Mutations in a minibinder against a heavy metal-binding domain-containing protein

Target, from Pseudomonadota (possibly one domain of the protein): MNIITADTLPNNMRIKEIHGIIETTYPIEISKKGFIRGLVERNKNEHQEAYDNFVNSAKELGNGNTIYGVKISTAIGSFSNGTYLYITYYGTIATTEIIE

Starting binder, 79 residues: EERRRVYRLFLLSRRDRPSILTASMTPSELRAFLRRLADARIAILGVIELEGDPLGRPAAPSDDAFEAALEEARRRRAR

Modelled complex:
């Protein structure tokens, strides 16, 4: 799986087919992680967990070999069952090929 | 040829971690995908179809649906 943050592909790649959006939102519960200290401890693995979830979801979807235009969004939500940090990765999944 | 539609899946990933996946796929691709998730022991809490352009970014999930998915994840982790 090729992961490209740029909105355009490298010159040695071309798009065969664009399959559409892929987006994953990965909630991290903060209210149960030691209250005040959680922000420092939270940075250790949260982006890696959210990134791995994004890439693995794209692999399981299986309709493309490339995600390009990848962006990250975060937000905090408060609900009746706790406070959560949402980490969202999104991009365009496509099938690309190498131009040689 | 089937049209691509936008689906939102409410999942418990491996180790019962909740997530929301939104992706464009055909109904046939959705069926194959759901089978692969089940084979990988990923729990599927719900699947909805969203209106919108398959190439566009869909609206955020509703607070109620998101809260329900998180509550179900908590129940499963407590077992």
């Amino acid at each position: 799986m090729n992961i490209i943050t740029a909105d355009t592909l490298p010159n040695n790649m071309r798009i065969k087919e664009i399959h559409g959006i892929i987006e994953t939102t990965y909630p991290i519960e903060i209210s149960k992680k030691g209250f005040i200290r959680g922000l420092v401890e939270r940075n250790k693995n949260e982006h890696q967990e959210a990134y791995d979830n994004f890439v693995n979801s794209a692999k399981e979807l299986g309709n493309g070999n490339t995600i390009y235009g990848v962006k990250i969004s975060t937000a905090i939500g408060s609900f009746s069952n706790g406070t959560y940090l949402y980490i969202t990765y999104y991009g365009t999944i496509a099938t690309t090929e190498i131009i040689e | 040829e089937e049209r691509r539609r936008v689906y939102r899946l409410f999942l418990l990933s491996r180790r019962d971690r909740p997530s929301i996946l939104t992706a464009s796929m055909t109904p046939s691709e959705l069926r194959a995908f759901l089978r692969r998730l089940a084979d990988a022991r990923i729990a599927i809490l719900g699947v909805i179809e969203l209106e919108g352009d398959p190439l566009g970014r869909p609206a955020a999930p509703s607070d109620d649906a998101f809260e329900a998915a998180l509550e179900e994840a908590r129940r499963r982790r407590a077992r």

The site centered on the target strand running from Glu17 to Glu29. The binder's second strand paired with it through backbone hydrogen bonds, its first helix met target Glu60 and Leu61, and its second helix lay against target Pro27, Phe79, Tyr84 and Tyr86. All structures and binding effects were computed, and none was measured. Mutated residues are the binder's throughout, and each variant was built on and compared with the best design so far.

1. Leu21 to Arg, Ala23 to Val, Phe33 to Lys and Arg57 to Lys. Leu21 had rested against target Ile22, Thr24 and Ser57, Ala23 against Ile22, and Phe33 against Glu60 and Leu61; Arg57 had paired with target Glu23. The prediction for this set was a large setback. No reliable binding position emerged, possibly because charges had replaced two hydrophobic interface residues.

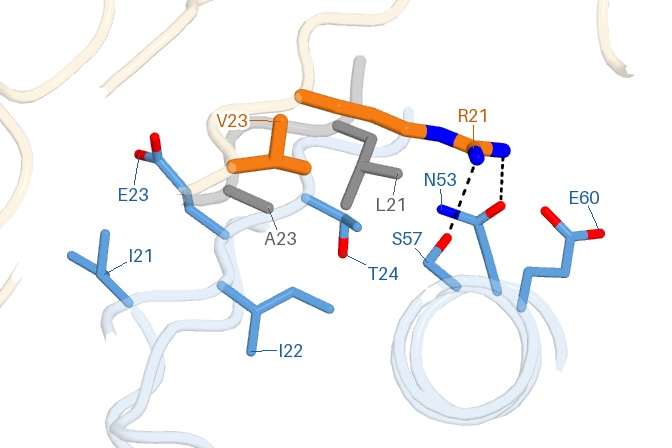
Leu21 to Arg and Ala23 to Val near target Ile22, Thr24 and Ser57, with old side chains gray, new ones orange and target residues blue. Here and below, any dashes link polar atoms that lie close in one sampled model; some don't hold up in repeat predictions, and the text doesn't count them.

2. Arg4 to Asp, Phe33 to Ile, Arg57 to His and Glu67 to Ser. Arg4 had bonded to target Glu17 and His19, Phe33 had met Glu60 and Leu61, Arg57 had paired with Glu23, and Glu67 had hydrogen-bonded to Ser80. Carrying these, the binder was predicted to attach less firmly. Ile33 kept its contacts, but the salt bridges and hydrogen bonds just named disappeared, a plausible cause.

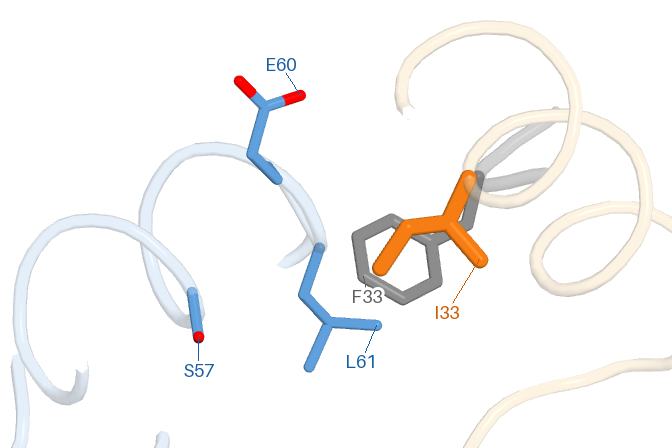
Phe33 to Ile beside target Ser57, Glu60 and Leu61.

3. Glu29 to Gln, Asp39 to Ser, Asp63 to Glu and Glu71 to Asp. Asp63 had touched target Phe79, Glu29 and Glu71 had grazed target Asn63 and Asn81 respectively, and Asp39 had no lasting contact. The modelled changes likely left complex formation unaffected. Asp71 gained a hydrogen bond to target Asn81, without evident benefit.

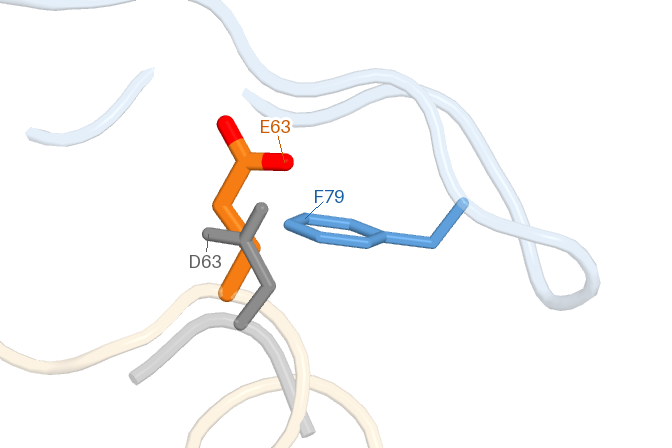
Asp63 to Glu beside target Phe79.

4. Ile20 to Thr, Thr22 to Ser, Phe33 to Lys and Leu70 to Tyr. Ile20 and Thr22 had made backbone bonds to target Thr25 and Glu23, Phe33 had met Glu60 and Leu61, and Leu70 had touched Pro27 and Tyr84. In silico, affinity fell sharply, and the binder could not be placed with confidence. Lys33 recurred from variant 1, but its share of the loss was unresolved.

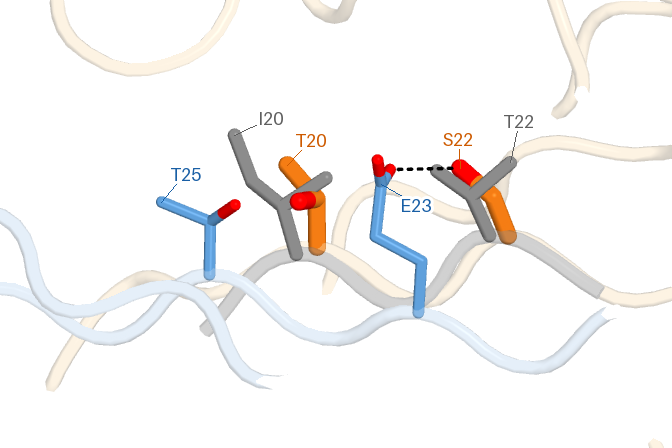
Thr22 to Ser and Ile20 to Thr opposite target Glu23 and Thr25.

5. Arg4 to Leu, Arg17 to His, Leu21 to Asn and Arg74 to His. The arginines had formed salt bridges with target Glu17, Glu49 and Glu29, respectively, and Leu21 had lain against target Ile22, Thr24 and Ser57. The computed result was a major setback, with no dependable complex. Losing positive charge against an acidic surface, along with a central hydrophobic contact, could explain it.

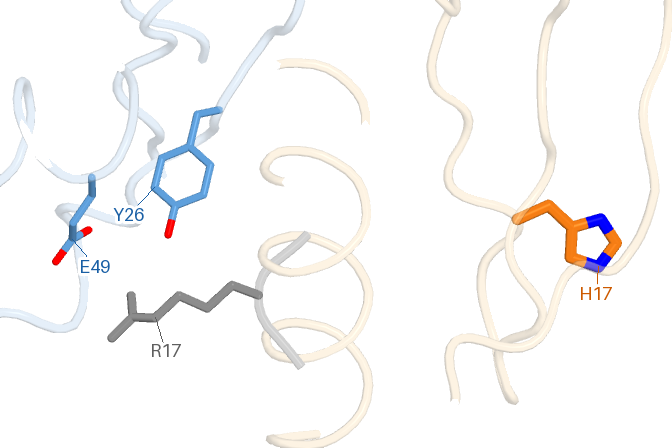
Arg17 to His near target Tyr26 and Glu49, with the variant overlaid on the earlier pose.

6. Leu55 to Phe. This loop leucine had only brushed target Ile18 and Gly20. With Phe55, the binder was expected to attach more firmly, and the mutation was kept. The ring lay against target Ile18, His19 and Gly20, and binder Pro58 gained contact with target Ile21. The larger, flat side chain probably covered backbone left exposed beside a glycine, which has no side chain.

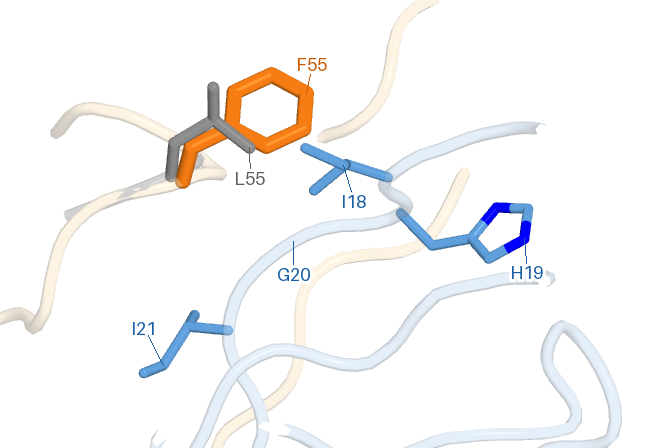
Leu55 to Phe beside target Ile18, His19, Gly20 and Ile21.

7. Thr22 to Ser, Ser24 to Ala, Gly56 to Val and Ala65 to Ile. Thr22 and Ser24 had made backbone bonds to target Glu23 and Ile21, Gly56 had grazed Ile21, and Ala65 had no stable contact. Together the mutations likely favored complex formation in the model, and all were carried forward. The strand pairing persisted, while binder Arg15 lost a salt bridge to target Glu49 and Phe55 lost contact with target His19. The contacts did not explain the gain.

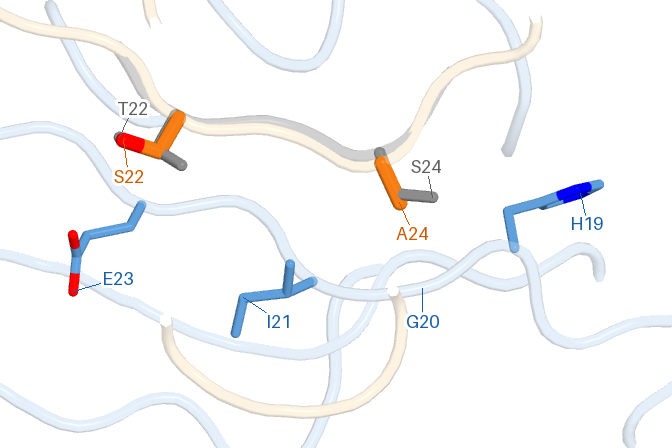
Ser24 to Ala and Thr22 to Ser along target His19, Gly20, Ile21 and Glu23.

8. Asp63 to Glu. The aspartate, in the second helix, had touched target Phe79. In silico, affinity was essentially unaltered, and Asp63 stayed. Glutamate made the same contact, so the extra length apparently added nothing.

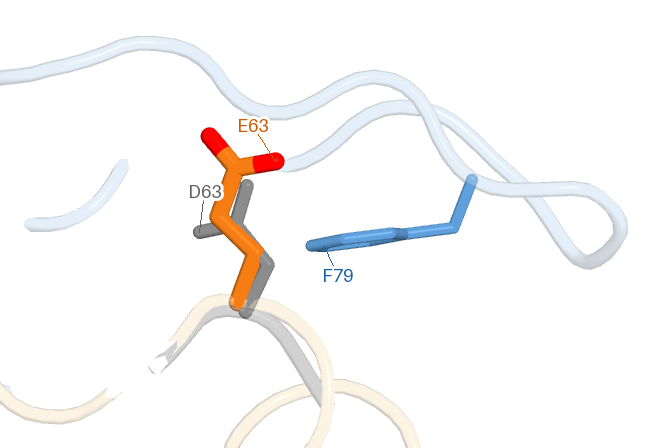
Asp63 to Glu next to target Phe79.

9. Ile20 to Val. Ile20 had paired with target Thr25 through its backbone. The predicted change was neutral and was not adopted. Valine, also a branched residue suited to strands, preserved the bond.

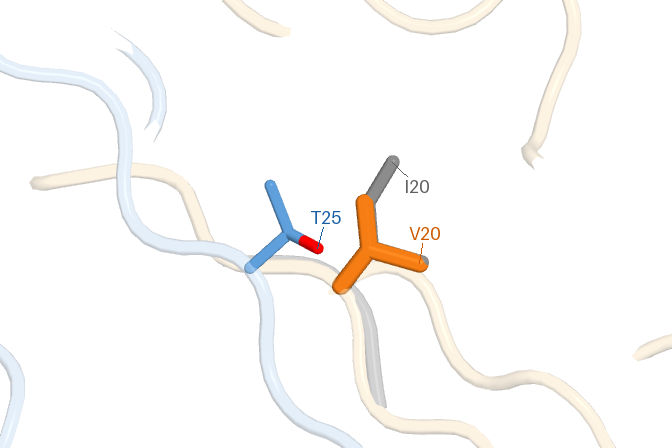
Ile20 to Val opposite target Thr25.

10. Phe33 to Met, Arg36 to Gln, Phe55 to Ser and Glu67 to Met. Phe33 and Arg36 had engaged target Glu60 and Leu61, Arg36 by bonding to their backbone; Phe55 had covered Ile18 and Gly20, and Glu67 had bonded to Ser80. This binder was predicted to hold less firmly. Met33 kept its contacts, but Gln36 and Ser55 hardly reached the target and the Ser80 bond vanished. Loss of the ring that had helped in variant 6 probably contributed.

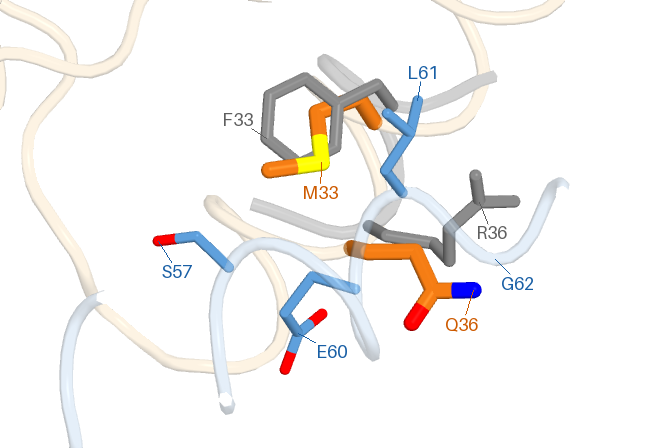
Phe33 to Met and Arg36 to Gln near target Ser57, Glu60, Leu61 and Gly62.

11. Glu1 to Gly, Ile20 to Val, Phe33 to Leu and Glu71 to Asp. Glu1 had no lasting contact, Ile20 had paired with target Thr25, Phe33 had met Glu60 and Leu61, and Glu71 had by now bonded to Asn81. The set likely promoted complex formation, as computed, and was retained whole. Those contacts survived, and binder Arg36 and Leu37 newly rested against target Glu60. The smaller Leu33 may have let the helix settle closer, although it was not tested alone.

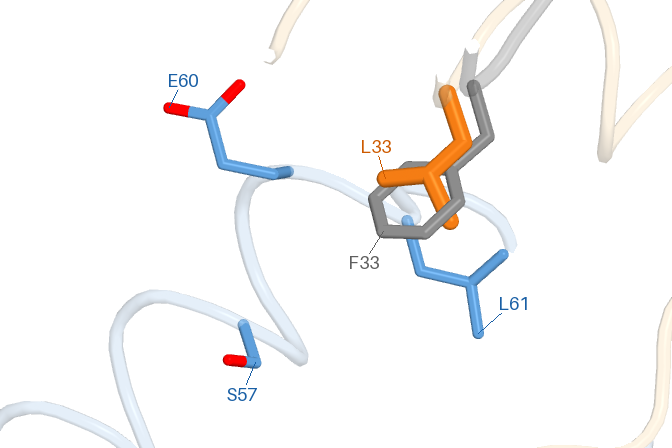
Phe33 to Leu beside target Ser57, Glu60 and Leu61.

12. Asp16 to Gly. Asp16, early in the second strand, had made no persistent target contact. In silico, affinity stayed about the same, and Asp16 remained. Binder Arg17 lost a salt bridge to target Glu46, which therefore seemed dispensable.

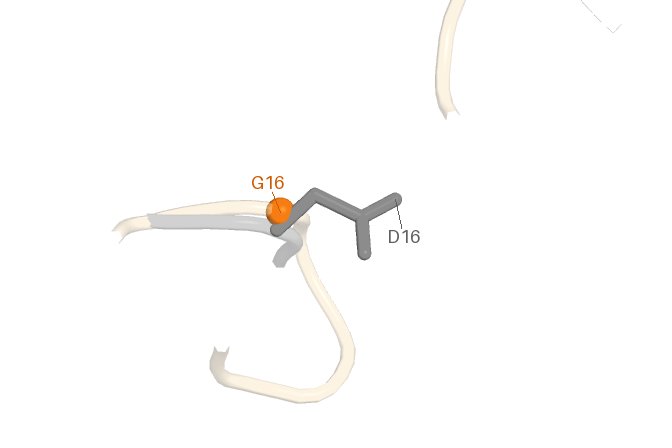
Asp16 to Gly, with no target residue near enough to be drawn.

13. Arg8 to Ala, Arg17 to Gly, Leu21 to Lys and Leu37 to Phe. Arg8 had grazed target Glu23, Arg17 had paired with Glu46 and Glu49, Leu21 had rested against Ile22, Thr24 and Ser57, and Leu37 had touched Glu60. The predicted outcome was a severe setback, without a trustworthy pose. A charge at position 21 was again a suspect, as was a flexible glycine within the pairing strand.

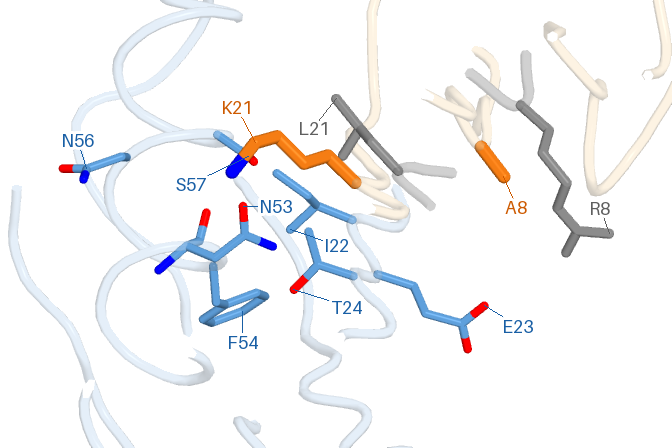
Leu21 to Lys and Arg8 to Ala near target Ile22, Glu23, Thr24 and Ser57, with the variant overlaid on the earlier pose.

14. Met25 to Gln, Arg36 to Phe, Phe66 to Tyr and Glu67 to Thr. Met25 had touched target Leu61, Arg36 had bonded to the backbone of Glu60 and Leu61, Phe66 had met Pro27, Phe79 and Tyr86, and Glu67 had bonded to Ser80. So altered, the binder was expected to attach far less firmly. The hydrogen bonds were lost, Gln25 and Thr67 scarcely touched the target, and Tyr66 shifted to target Thr25. Both helices appeared to have loosened their hold.

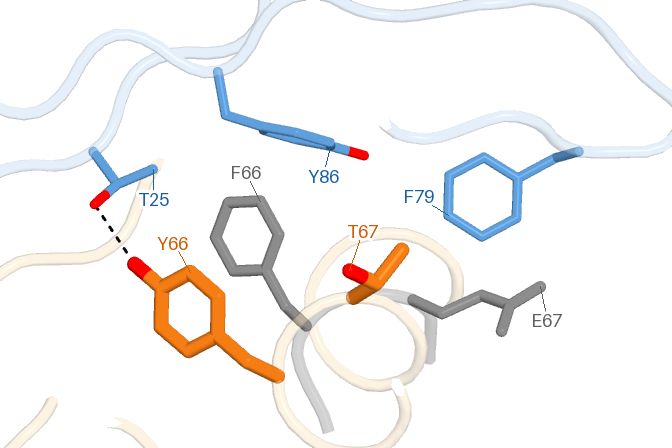
Phe66 to Tyr and Glu67 to Thr near target Thr25, Phe79 and Tyr86, with the old binder overlaid on the new pose.

15. Phe66 to Met. The ring had lain against target Pro27, Phe79 and Tyr86. The mutation was modelled as likely to favor complex formation and was kept. Met66 retained only the Tyr86 contact, so added contacts were not the explanation. A flexible hydrophobic chain may have fitted this aromatic patch with less strain than a rigid ring.

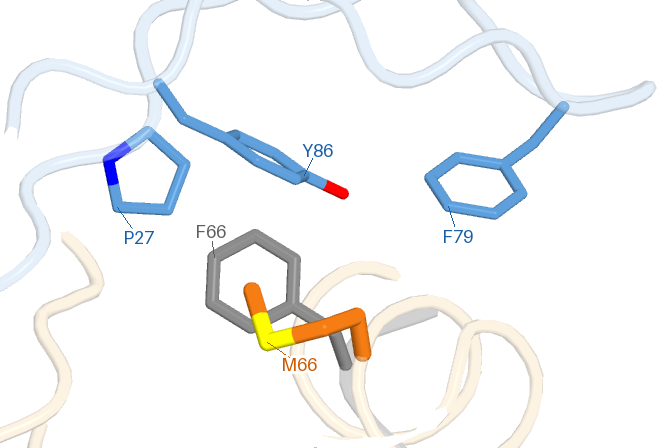
Phe66 to Met near target Pro27, Phe79 and Tyr86.

16. Glu29 to Gln. This first-helix glutamate had rested against target Asn63. In silico, affinity hardly moved, and the mutation was not kept. Gln29 only skimmed target Asn63, suggesting that neither the charge nor this contact mattered much.

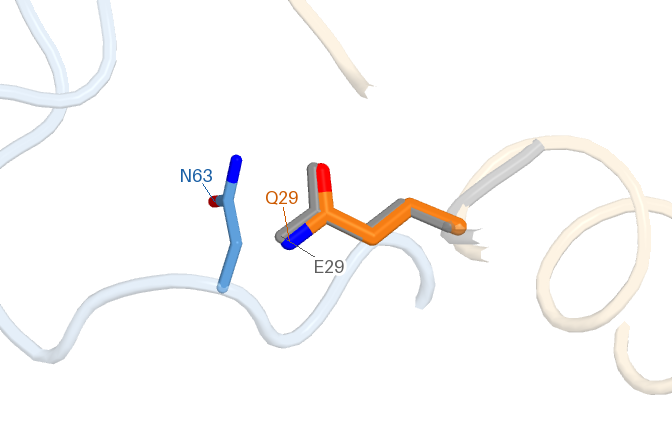
Glu29 to Gln beside target Asn63.

17. Arg74 to Leu. Arg74 had formed a salt bridge with target Glu29 and hydrogen bonds to Asn81 and Tyr84, while lying close to the positive Lys32. The computed effect was neutral, and Arg74 stayed. Leu74 merely touched target Asn81; relief of the repulsion may have offset the lost bonds.

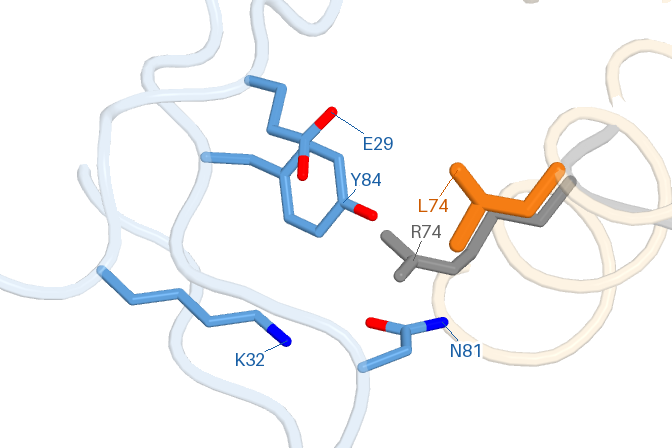
Arg74 to Leu near target Glu29, Lys32, Asn81 and Tyr84.

18. Arg4 to His, Leu21 to Ser, Pro54 to Trp and Arg74 to Ala. Arg4 had held target Glu17 and His19, Leu21 had met Ile22, Thr24 and Ser57, Pro54 had made a backbone bond to Ile21, and Arg74 had engaged Glu29, Asn81 and Tyr84. Attachment was predicted to be much weaker, and no credible complex formed. Since position 74 had tolerated leucine, the other mutations were likelier causes.

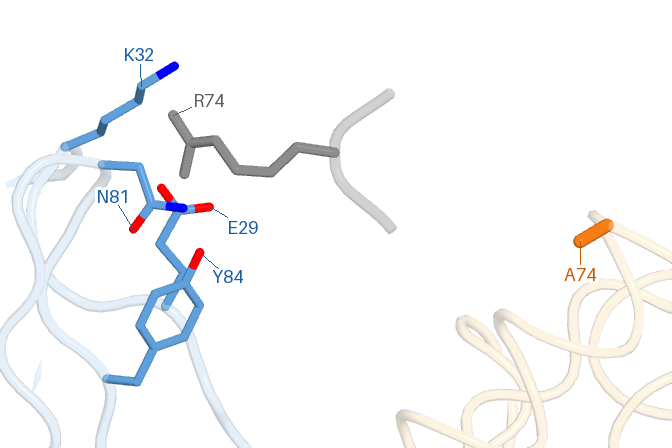
Arg74 to Ala near target Glu29, Lys32, Asn81 and Tyr84, with the variant overlaid on the earlier pose.

19. Arg4 to Lys, Ala23 to Lys, Glu29 to Lys and Leu33 to Asn. Arg4 had bonded to target Glu17 and His19, Ala23 had touched Ile22, Glu29 had met Asn63, and Leu33 had lain against Glu60 and Leu61. In the model, these likely disfavored complex formation. Lys4 kept the salt bridge but lost the hydrogen bonds to target His19. Lys23 bonded to target Asn63 and Asn33 to the Leu61 backbone, but binder Met25 lost contact with Leu61. The new polar bonds apparently did not compensate.

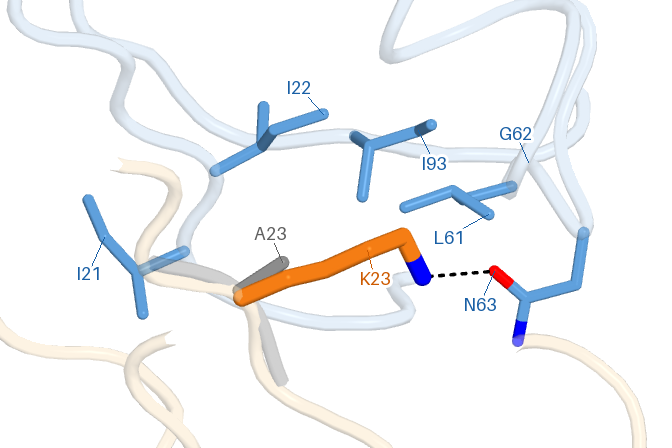
Ala23 to Lys near target Ile22, Leu61 and Asn63.

The best design overall was variant 15, predicted to bind far better than the start through a confidently modelled interface. It combined the mutations of variants 6, 7, 11 and 15.

Final binder: GERRRVYRLFLLSRRDRPSVLSAAMTPSELRALLRRLADARIAILGVIELEGDPFVRPAAPSDDIMEAALDEARRRRAR

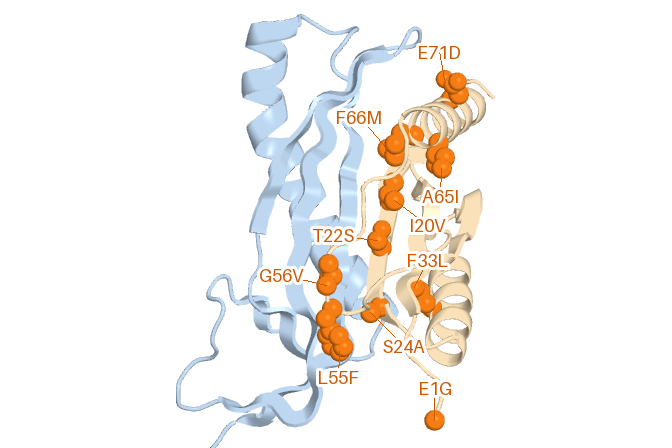
The final complex, with the target pale blue, the binder pale orange and side chains that differ from the start as orange spheres.

The predictions favored a binder strand whose positions 20, 22 and 24 paired with the backbone of target Thr25, Glu23 and Ile21, with modest side chains sufficing. Around it, they favored hydrophobic residues: Leu21 against target Ile22 and Thr24, Met25 and Leu33 against Leu61, and Met66 and Leu70 on the aromatic patch of Phe79, Tyr84 and Tyr86. Only Phe55, over target Ile18 and Gly20, and Met66 were shown individually to improve predicted binding.

The favored polar anchors were Arg4 at target Glu17 and His19, Arg36 at the backbone of Glu60 and Leu61, and Arg57 at Glu23. The predictions argued against replacing these arginines or placing polar or charged residues at 21, 25 or 33, although that evidence came entirely from combined mutations. Binder positions 16, 29, 63 and 74 each tolerated a single substitution with little predicted effect.